Editing an antibody Fv against a RelE/ParE family toxin

The starting design is an antibody Fv, with heavy and light variable domains, set against a mostly helical surface of a bacterial RelE/ParE family toxin from a type II toxin-antitoxin system.

Target sequence: MRRGVVSKSPQAQLDILDAALFIAEGDPLASDRFVDALTTTFDRLATFPLIGRARPELAPGLRSFPHRTYVIFYRPTPRGVHIVRVLHGARDLPPLLEDL

Starting design: VH: EVQLVESGGGLVQPGGSLRLSCATSGYKSSYWLIHWVRQAPGKGLEWVASIVSRENETNYNQRFKGRFTISLDKSKRTAYLQMNSLRAEDTAVYYCASVRRYPLGYWGQGTLVTVSS VL: DIQMTQSPSSLSASVGDRVTITCRASQSINSESPGLLHWYQQKPGKAPKVLISYPKKLQSGVPSRFSGSGSGTDFTLTISSLQPEDFATYYCQHQYFPPLTFGQGTKVEIK

Here is the predicted structure of the unmutated complex.
């Protein structure tokens, strides 16, 4: 089975780091498990790019997919997916959506 | 508390090589990101390179034409900047820095590299 | 590559003055809003310190006289009432797309 390609925007890489450090304040092992699980979810999205919800109201071609208390924003690509943002639903989304 | 300590700076002749070290501590996760940023005397800040600990993903400022290589030793929690074919214009204070809530919020004190005949 | 151009390169102002520093990106950095633009303060012999991120979010412990604004290509740092401790060089920086570049800096001197 051919695995789809995952690429990440610079902002998404910073989002993932921020989430990992936030979780690690409480439990460093939970942080590592979160990043591992997130990577698995990215691979699933690369295999099935259309399983997320279309978000044309936010940006052309943008889709979203839930991951625990976070939301992954991404775009399908010919070879997989491009991860645009990874945002916490309660902490991050309301302020950032006001700016979009 | 995240702390960064640079070392390895010094005087070197043009065409020489030098390896800088950035010892890191205080990260509670295996996922962390190190940048190298330099500042020539009397000049502004210049981004050099970055590396992500889990993926070993590297990014470089093309201005250095492959002369500089960033690397990581996860067991020592130390990032390195290998600088080859050094030139006088590479004379600068070299900082390592890390992300805190997006901007570069953690900085070392810097290590001076002087390239002079 | 995205280049950051700051203006002015230096300025001299009195305590209490309103100071404005601008930063222009060579291409838009908020196509996936908000922009990844930050402002740093650096005093002689010290490492830089973050003042503002995104470009409006004031960092903890930074006085409210500092504010940021802008989007797309044009960004502004404002000091509403300059204080003696604000002698420093100020840098903008993007983290949107490698290479991550800083503006050339703006030196603020008090008259």
């Amino acid at each position: 089975m051919r695995r789809g390609v995952v690429s990440k925007s610079p902002q998404a890489q910073l989002d993932i780091l921020d989430a990992a450090l936030f979780i690690a304040e409480g439990d460093p092992l939970a942080s590592d498990r979160f990043v591992d699980a997130l990577t698995t979810t990215f691979d699933r999205l690369a295999t099935f790019p259309l399983i997320g919800r279309a978000r044309p109201e936010l940006a052309p071609g943008l889709r979203s997919f839930p991951h625990r208390t976070y939301v992954i924003f991404y775009r399908p690509t010919p070879r997989g997916v491009h991860i645009v943002r990874v945002l916490h639903g309660a902490r991050d989304l309301p302020p950032l959506l006001e700016d979009l | 508390e995240v702390q960064l300590v640079e070392s390895g700076g010094g005087l070197v002749q043009p065409g020489g090589s030098l390896r800088l070290s950035c010892a890191t501590s205080g990260y509670k996760s295996s996922y962390w990101l190190i940048h190298w940023v330099r500042q020539a005397p009397g000049k502004g800040l210049e981004w050099v390179a970055s590396i992500v600990s889990r993926e070993n993903e590297t990014n470089y400022n093309q201005r250095f034409k492959g002369r500089f290589t960033i690397s990581l030793d996860k067991s020592k929690r130390t990032a390195y900047l290998q600088m080859n074919s050094l030139r006088a214009e590479d004379t600068a204070v070299y900082y390592c820095a890390s992300v805190r809530r997006y901007p570069l919020g953690y900085w070392g004190q810097g290590t001076l590299v002087t390239v002079s005949s | 590559d995205i280049q950051m151009t700051q203006s002015p390169s230096s300025l001299s102002a009195s305590v209490g003055d309103r100071v404005t520093i601008t930063c222009r990106a060579s291409q838009s950095i908020n196509s996936e809003s908000p922009g990844l633009l930050h402002w740093y303060q650096q005093k002689p012999g010290k490492a830089p310190k973050v003042l503002i991120s995104y470009p409006k979010k004031l960092q903890s412990g930074v006085p409210s006289r500092f504010s940021g604004s802008g989007s797309g290509t044009d960004f502004t740092l404002t000091i509403s009432s300059l204080q003696p401790e604000d002698f420093a060089t100020y840098y903008c920086q993007h983290q949107y797309f490698p290479p991550l570049t800083f503006g050339q800096g703006t030196k603020v001197e008090i008259k």

All structures and binding changes here come from a model's predictions for each variant, and none is measured. Numbering runs sequentially along each chain, without an antibody scheme.

The heavy loops cover the target helix around Leu14 and Leu17, with heavy Tyr31 on a hydrophobic patch and heavy Arg54 and Arg101 paired with target aspartates. The light chain meets target Pro10, Gln11 and Leu14 and reaches out to Arg75 and Leu96. This is the first working design, and each mutant is compared with whichever working design is current.

1. The first mutant changes heavy Tyr102 to Glu in CDR-H3. The tyrosine lies against target Leu14, Asp15 and Asp18 and hydrogen-bonds to Asp15. With this edit, the binder is predicted to bind far less strongly. No reliable pose emerges, but a carboxylate beside two aspartates would probably be repelled.

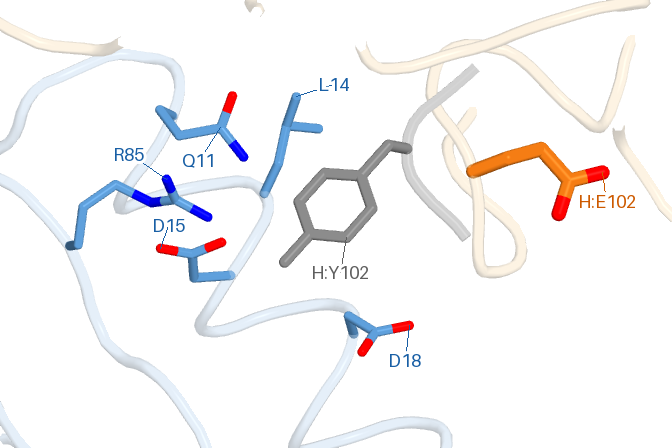
Heavy Tyr102 to Glu, with the old side chain gray, the new one orange, and target Gln11, Leu14, Asp15, Asp18 and Arg85 blue. In every panel, a dashed line is a polar contact in that particular model; the text counts only contacts that most of the models share.

2. This mutant pairs heavy Tyr27 to Leu in CDR-H1 with heavy Val52 to Asn in CDR-H2. The tyrosine touches target Leu21, while the valine has no consistent partner. Once both edits are made, binding is expected to stay about level with the working design. Neither new residue holds a contact, and heavy Ser29 loses its hydrogen bond to target Ser31, suggesting that these contacts are dispensable.

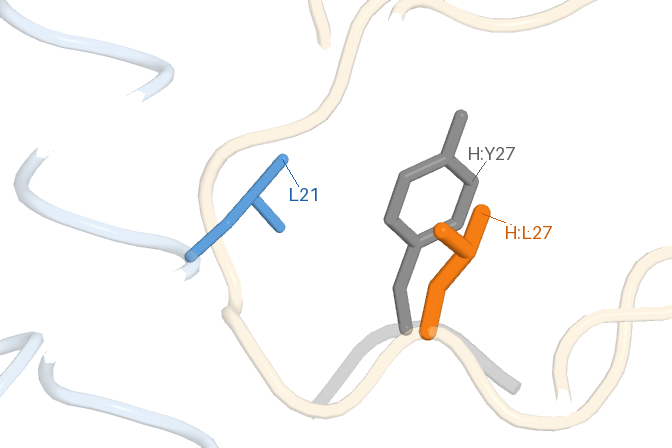
Heavy Tyr27 to Leu, beside target Leu21.

3. Heavy Tyr102 to His replaces the ring resting on target Leu14, Asp15 and Asp18. Predicted affinity shows a large decline. The pose is too uncertain to explain it, though the smaller, more polar ring may fail to reproduce tyrosine's packing and reach.

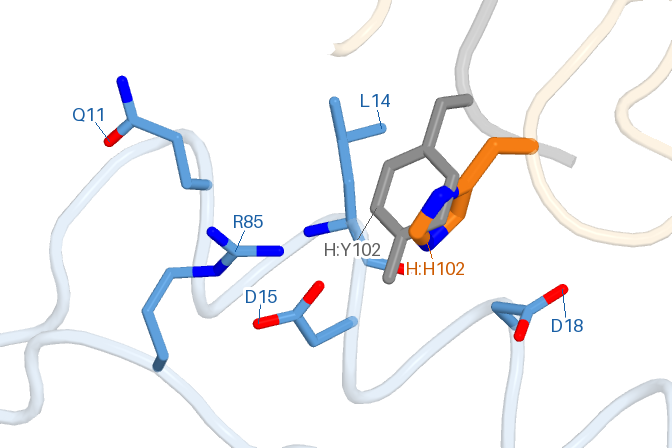
Heavy Tyr102 to His, near target Leu14, Asp15 and Asp18.

4. Heavy Arg54 to Asn edits a CDR-H2 residue that forms salt bridges with target Asp32 and Asp36 and leans on Val35. The thing to know is that it weakens the modelled interaction. Asparagine makes no lasting contact, probably because it lacks the length and charge to engage this acidic patch.

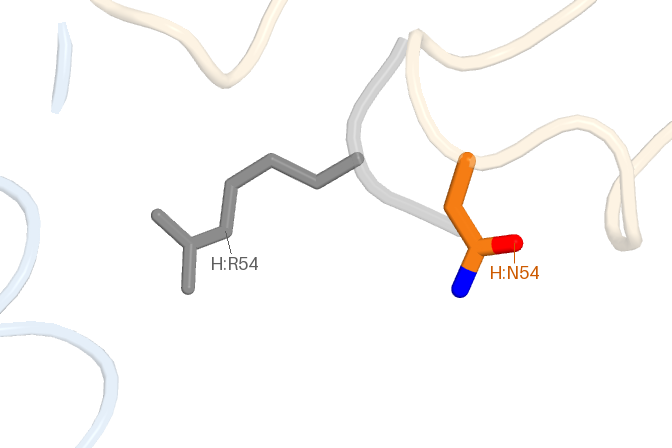
Heavy Arg54 to Asn, with the old binder laid onto the new pose and no target residue near enough to draw.

5. Heavy Lys28 to Gln in CDR-H1 comes with light Tyr96 to Lys in CDR-L3. The original lysine contacts target Ala24 and Glu25, and the tyrosine grazes Pro10. So edited, the binder is predicted to bind about as strongly, and the working design stays. Heavy Gln28 touches target Ala24 and Pro28, and light Lys96 still only grazes Pro10. Neither position seems to contribute much.

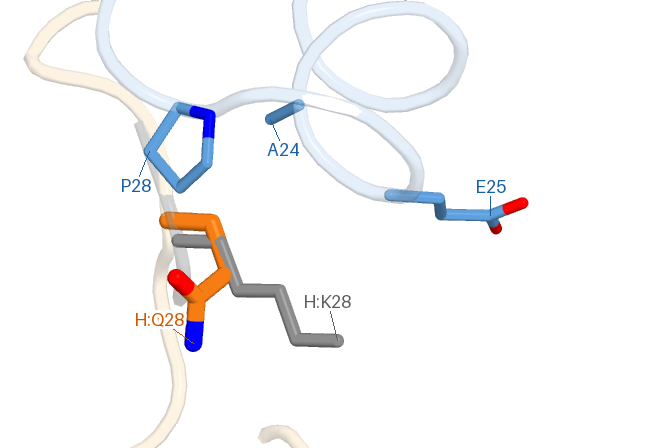
Heavy Lys28 to Gln, with target Ala24, Glu25 and Pro28.

6. This mutant combines heavy Leu33 to Ile in CDR-H1 with light Glu32 to Phe in CDR-L1. The leucine touches target Leu17, and the glutamate forms a salt bridge with target Arg75. With both in place, binding is expected to increase, and this becomes the working design. Heavy Ile33 adds target Gln13, while light Phe32 settles among target Leu58, Leu62, Phe73, Val84, Arg85, Leu96 and Leu100. Filling this largely hydrophobic pocket plausibly outweighs the lost salt bridges to target Arg75 and Asp32, although neither edit is tested alone.

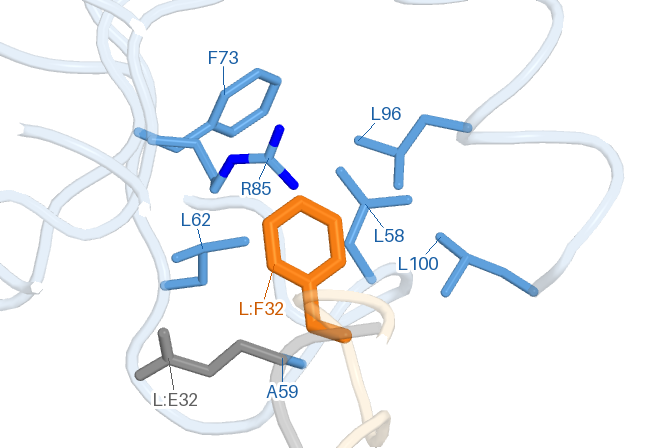
Light Glu32 to Phe, among target Leu58, Leu62, Phe73, Arg85 and Leu96.

7. Heavy Tyr102 to Lys is paired with light Tyr96 to Arg. The heavy tyrosine contacts target Leu14, Asp15 and Asp18, and the light one now has a backbone hydrogen bond to target Gln11. Computed affinity declines from the working design. Light Arg96 keeps that bond. Heavy Lys102 pairs with target Asp15 but leaves Leu14 and sits near the positive Arg85, while heavy Arg101 loses its bridge to target Asp18. These costs may exceed the new bridge's value, but the two edits cannot be separated.

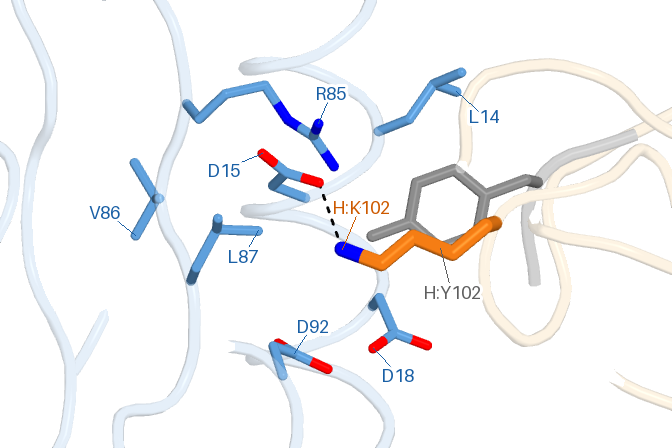
Heavy Tyr102 to Lys, near target Leu14, Asp15, Asp18 and Arg85.

8. Heavy Tyr31 to Ala edits the CDR-H1 residue covering target Ile16, Leu17 and Val35. Its predicted effect is to weaken the interaction. Alanine only brushes target Leu17, Ala20 and Leu21, so a methyl group is probably too small for this patch.

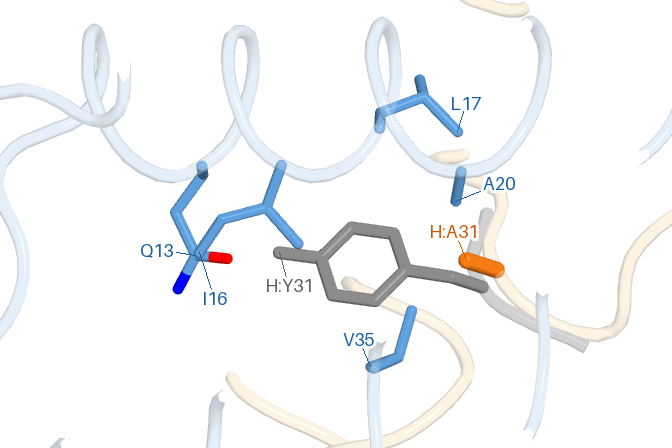
Heavy Tyr31 to Ala, with target Ile16, Leu17, Ala20 and Val35.

9. Light Gln95 to Asn shortens a CDR-L3 residue that now just skims target Pro10, Gln11 and Leu14. With this edit, the binder is predicted to bind more strongly, and it is carried forward. Asparagine rests against target Pro10 and hydrogen-bonds to Gln11, suggesting a better-placed amide. Wider shifts may also matter: heavy Glu57 pairs with target Lys8, the light Ser31 backbone bonds to target Arg85, and heavy Pro103 meets target Leu14 as heavy Tyr102 releases Leu14 and Asp15.

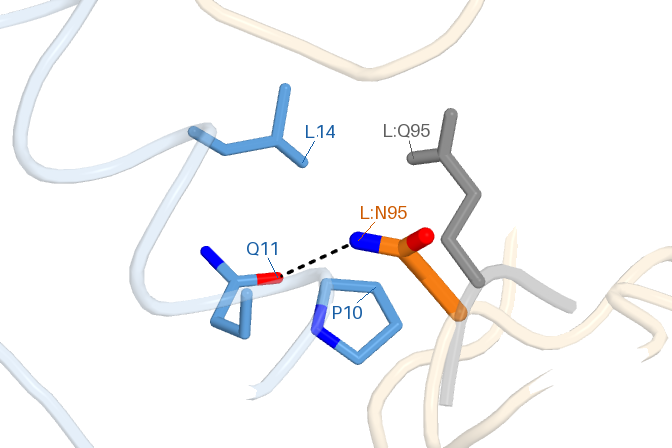
Light Gln95 to Asn, beside target Pro10, Gln11 and Leu14.

10. Heavy Asn59 to Gln lengthens a CDR-H2 residue in glancing contact with target Gln13. Once it is made, binding is expected to stay roughly level, and the edit is not kept. Glutamine only skims target Lys8 and Gln13, which suggests a peripheral position.

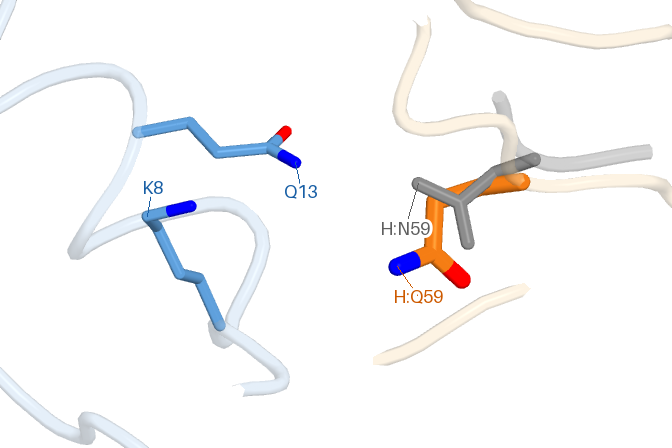
Heavy Asn59 to Gln, with target Lys8 and Gln13.

11. Heavy Ile33 to Phe changes the residue lying against target Gln13 and Leu17. Predicted affinity falls below that of the working design. The ring keeps both partners and adds target Leu14, but heavy Val52 loses a contact it has acquired with target Gln13. The bulk may disturb neighboring packing, though the contacts alone do not explain the decline.

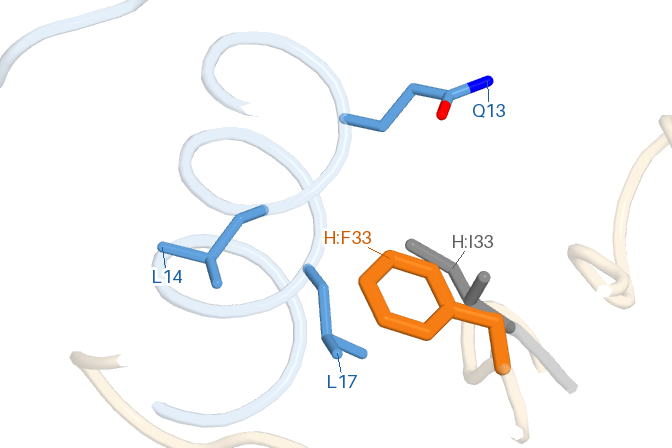
Heavy Ile33 to Phe, against target Gln13, Leu14 and Leu17.

12. Heavy Tyr31 to Glu replaces the ring on target Ile16, Leu17 and Val35. The point to note is that it greatly weakens the modelled interaction. Glutamate hardly reaches target Leu17 and Leu21, heavy Ile33 and Val52 come off target Gln13, and heavy Glu57 loses target Lys8. The cost of burying a charge on a hydrophobic patch probably unsettles the surrounding loops.

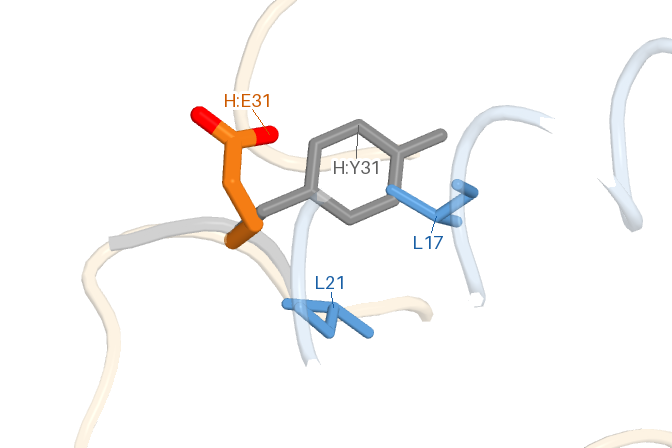
Heavy Tyr31 to Glu, with target Leu17 and Leu21 and the old binder laid onto the new pose.

13. Light Pro98 to Trp edits a CDR-L3 residue that touches target Pro10. With this change, the binder is predicted to bind far more strongly, and the mutant becomes the working design. Tryptophan spreads over target Ser9, Pro10 and Gln13 and hydrogen-bonds to the Lys8 backbone. The indole probably suits this spot by offering both a broad face and a hydrogen-bond donor. Elsewhere, heavy Arg54 regains its bridge to target Asp32, while heavy Arg101 loses its bridge to target Asp18.

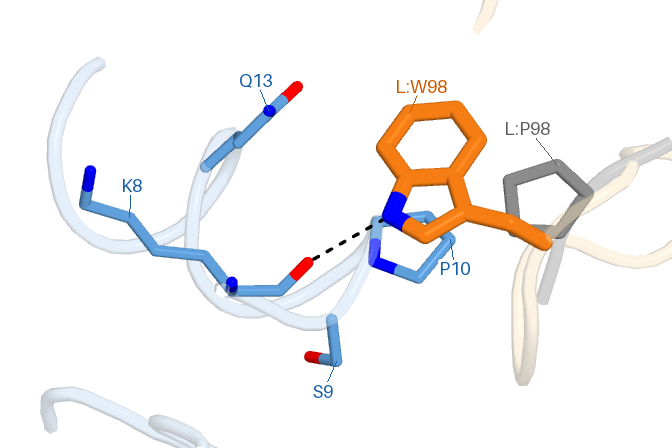
Light Pro98 to Trp, with target Lys8, Ser9, Pro10 and Gln13.

14. Heavy Glu55 to Asp shortens a CDR-H2 residue now hydrogen-bonded to target Thr39. In this mutant, binding is expected to remain about level, so glutamate stays. Aspartate forms a salt bridge with target Lys8 instead, apparently an even trade.

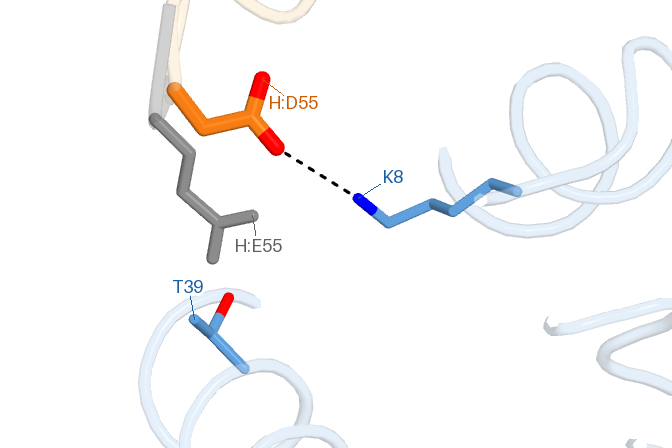
Heavy Glu55 to Asp, with target Lys8 and Thr39.

15. Heavy Tyr31 to Leu changes the side chain over target Ile16, Leu17 and Val35. Computed affinity shows no real departure from the working design, which keeps tyrosine. Leucine still covers target Ile16 and Leu17. Taken with alanine and glutamate, this suggests that hydrophobic bulk matters more here than aromaticity.

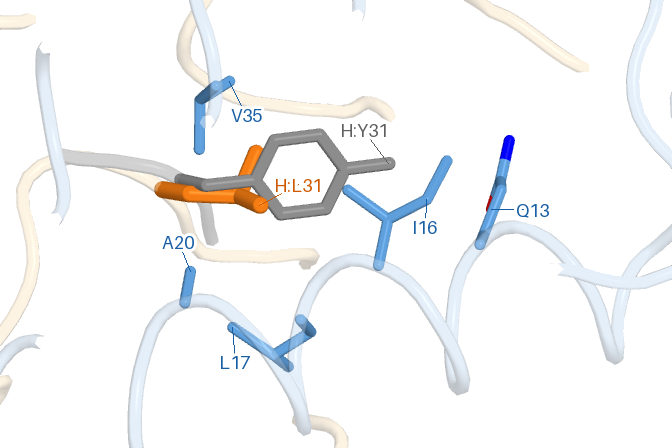
Heavy Tyr31 to Leu, near target Ile16, Leu17 and Val35.

16. Heavy Ile33 to Val comes with light Leu36 to Phe in CDR-L1. The isoleucine contacts target Gln13 and Leu17, and the leucine touches target Gln11. Together the edits weaken the predicted interaction and are dropped. Phenylalanine keeps target Gln11, but valine loses Leu17, and hydrogen bonds to target Gln13 and Arg85 disappear elsewhere. Valine may be too short, although either edit could be responsible.

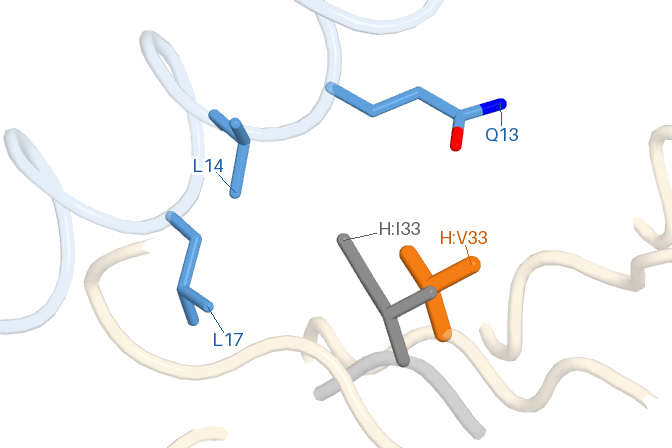
Heavy Ile33 to Val, with target Gln13, Leu14 and Leu17.

The best design overall is mutant 13, which carries heavy Leu33 to Ile, light Glu32 to Phe, light Gln95 to Asn and light Pro98 to Trp. It is predicted to bind far more strongly than the start, with a confidently modelled interface.

Final design: VH: EVQLVESGGGLVQPGGSLRLSCATSGYKSSYWIIHWVRQAPGKGLEWVASIVSRENETNYNQRFKGRFTISLDKSKRTAYLQMNSLRAEDTAVYYCASVRRYPLGYWGQGTLVTVSS VL: DIQMTQSPSSLSASVGDRVTITCRASQSINSFSPGLLHWYQQKPGKAPKVLISYPKKLQSGVPSRFSGSGSGTDFTLTISSLQPEDFATYYCQHNYFWPLTFGQGTKVEIK

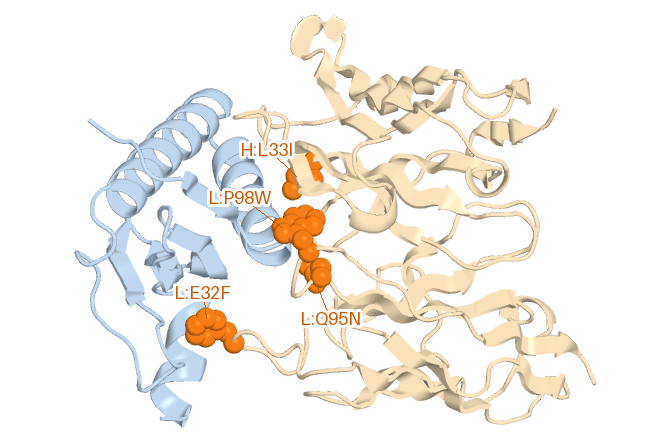
The whole final complex, with the target pale blue, the binder pale orange and the side chains that differ from the start as orange spheres.

Against this target, the predictions favor fitted hydrophobic side chains supported by well-placed polar groups. The clearest gains are light Trp98 and Asn95, along target Lys8 to Gln13. Light Phe32, in the pocket around target Leu58, Leu62 and Phe73, is favored jointly with heavy Ile33. The patch around target Leu17 prefers a sizeable hydrophobic residue, Tyr or Leu, at heavy 31, and target Asp32 and Asp36 favor the long, positive heavy Arg54.

The predictions disfavor Ala or Glu at heavy 31, Asn at heavy 54, and Phe or possibly Val at heavy 33. Heavy Tyr102 is safest kept, although its replacements are all tested before its contacts recede. Heavy 27, 28, 55 and 59 tolerate the edits tried but offer no predicted gain.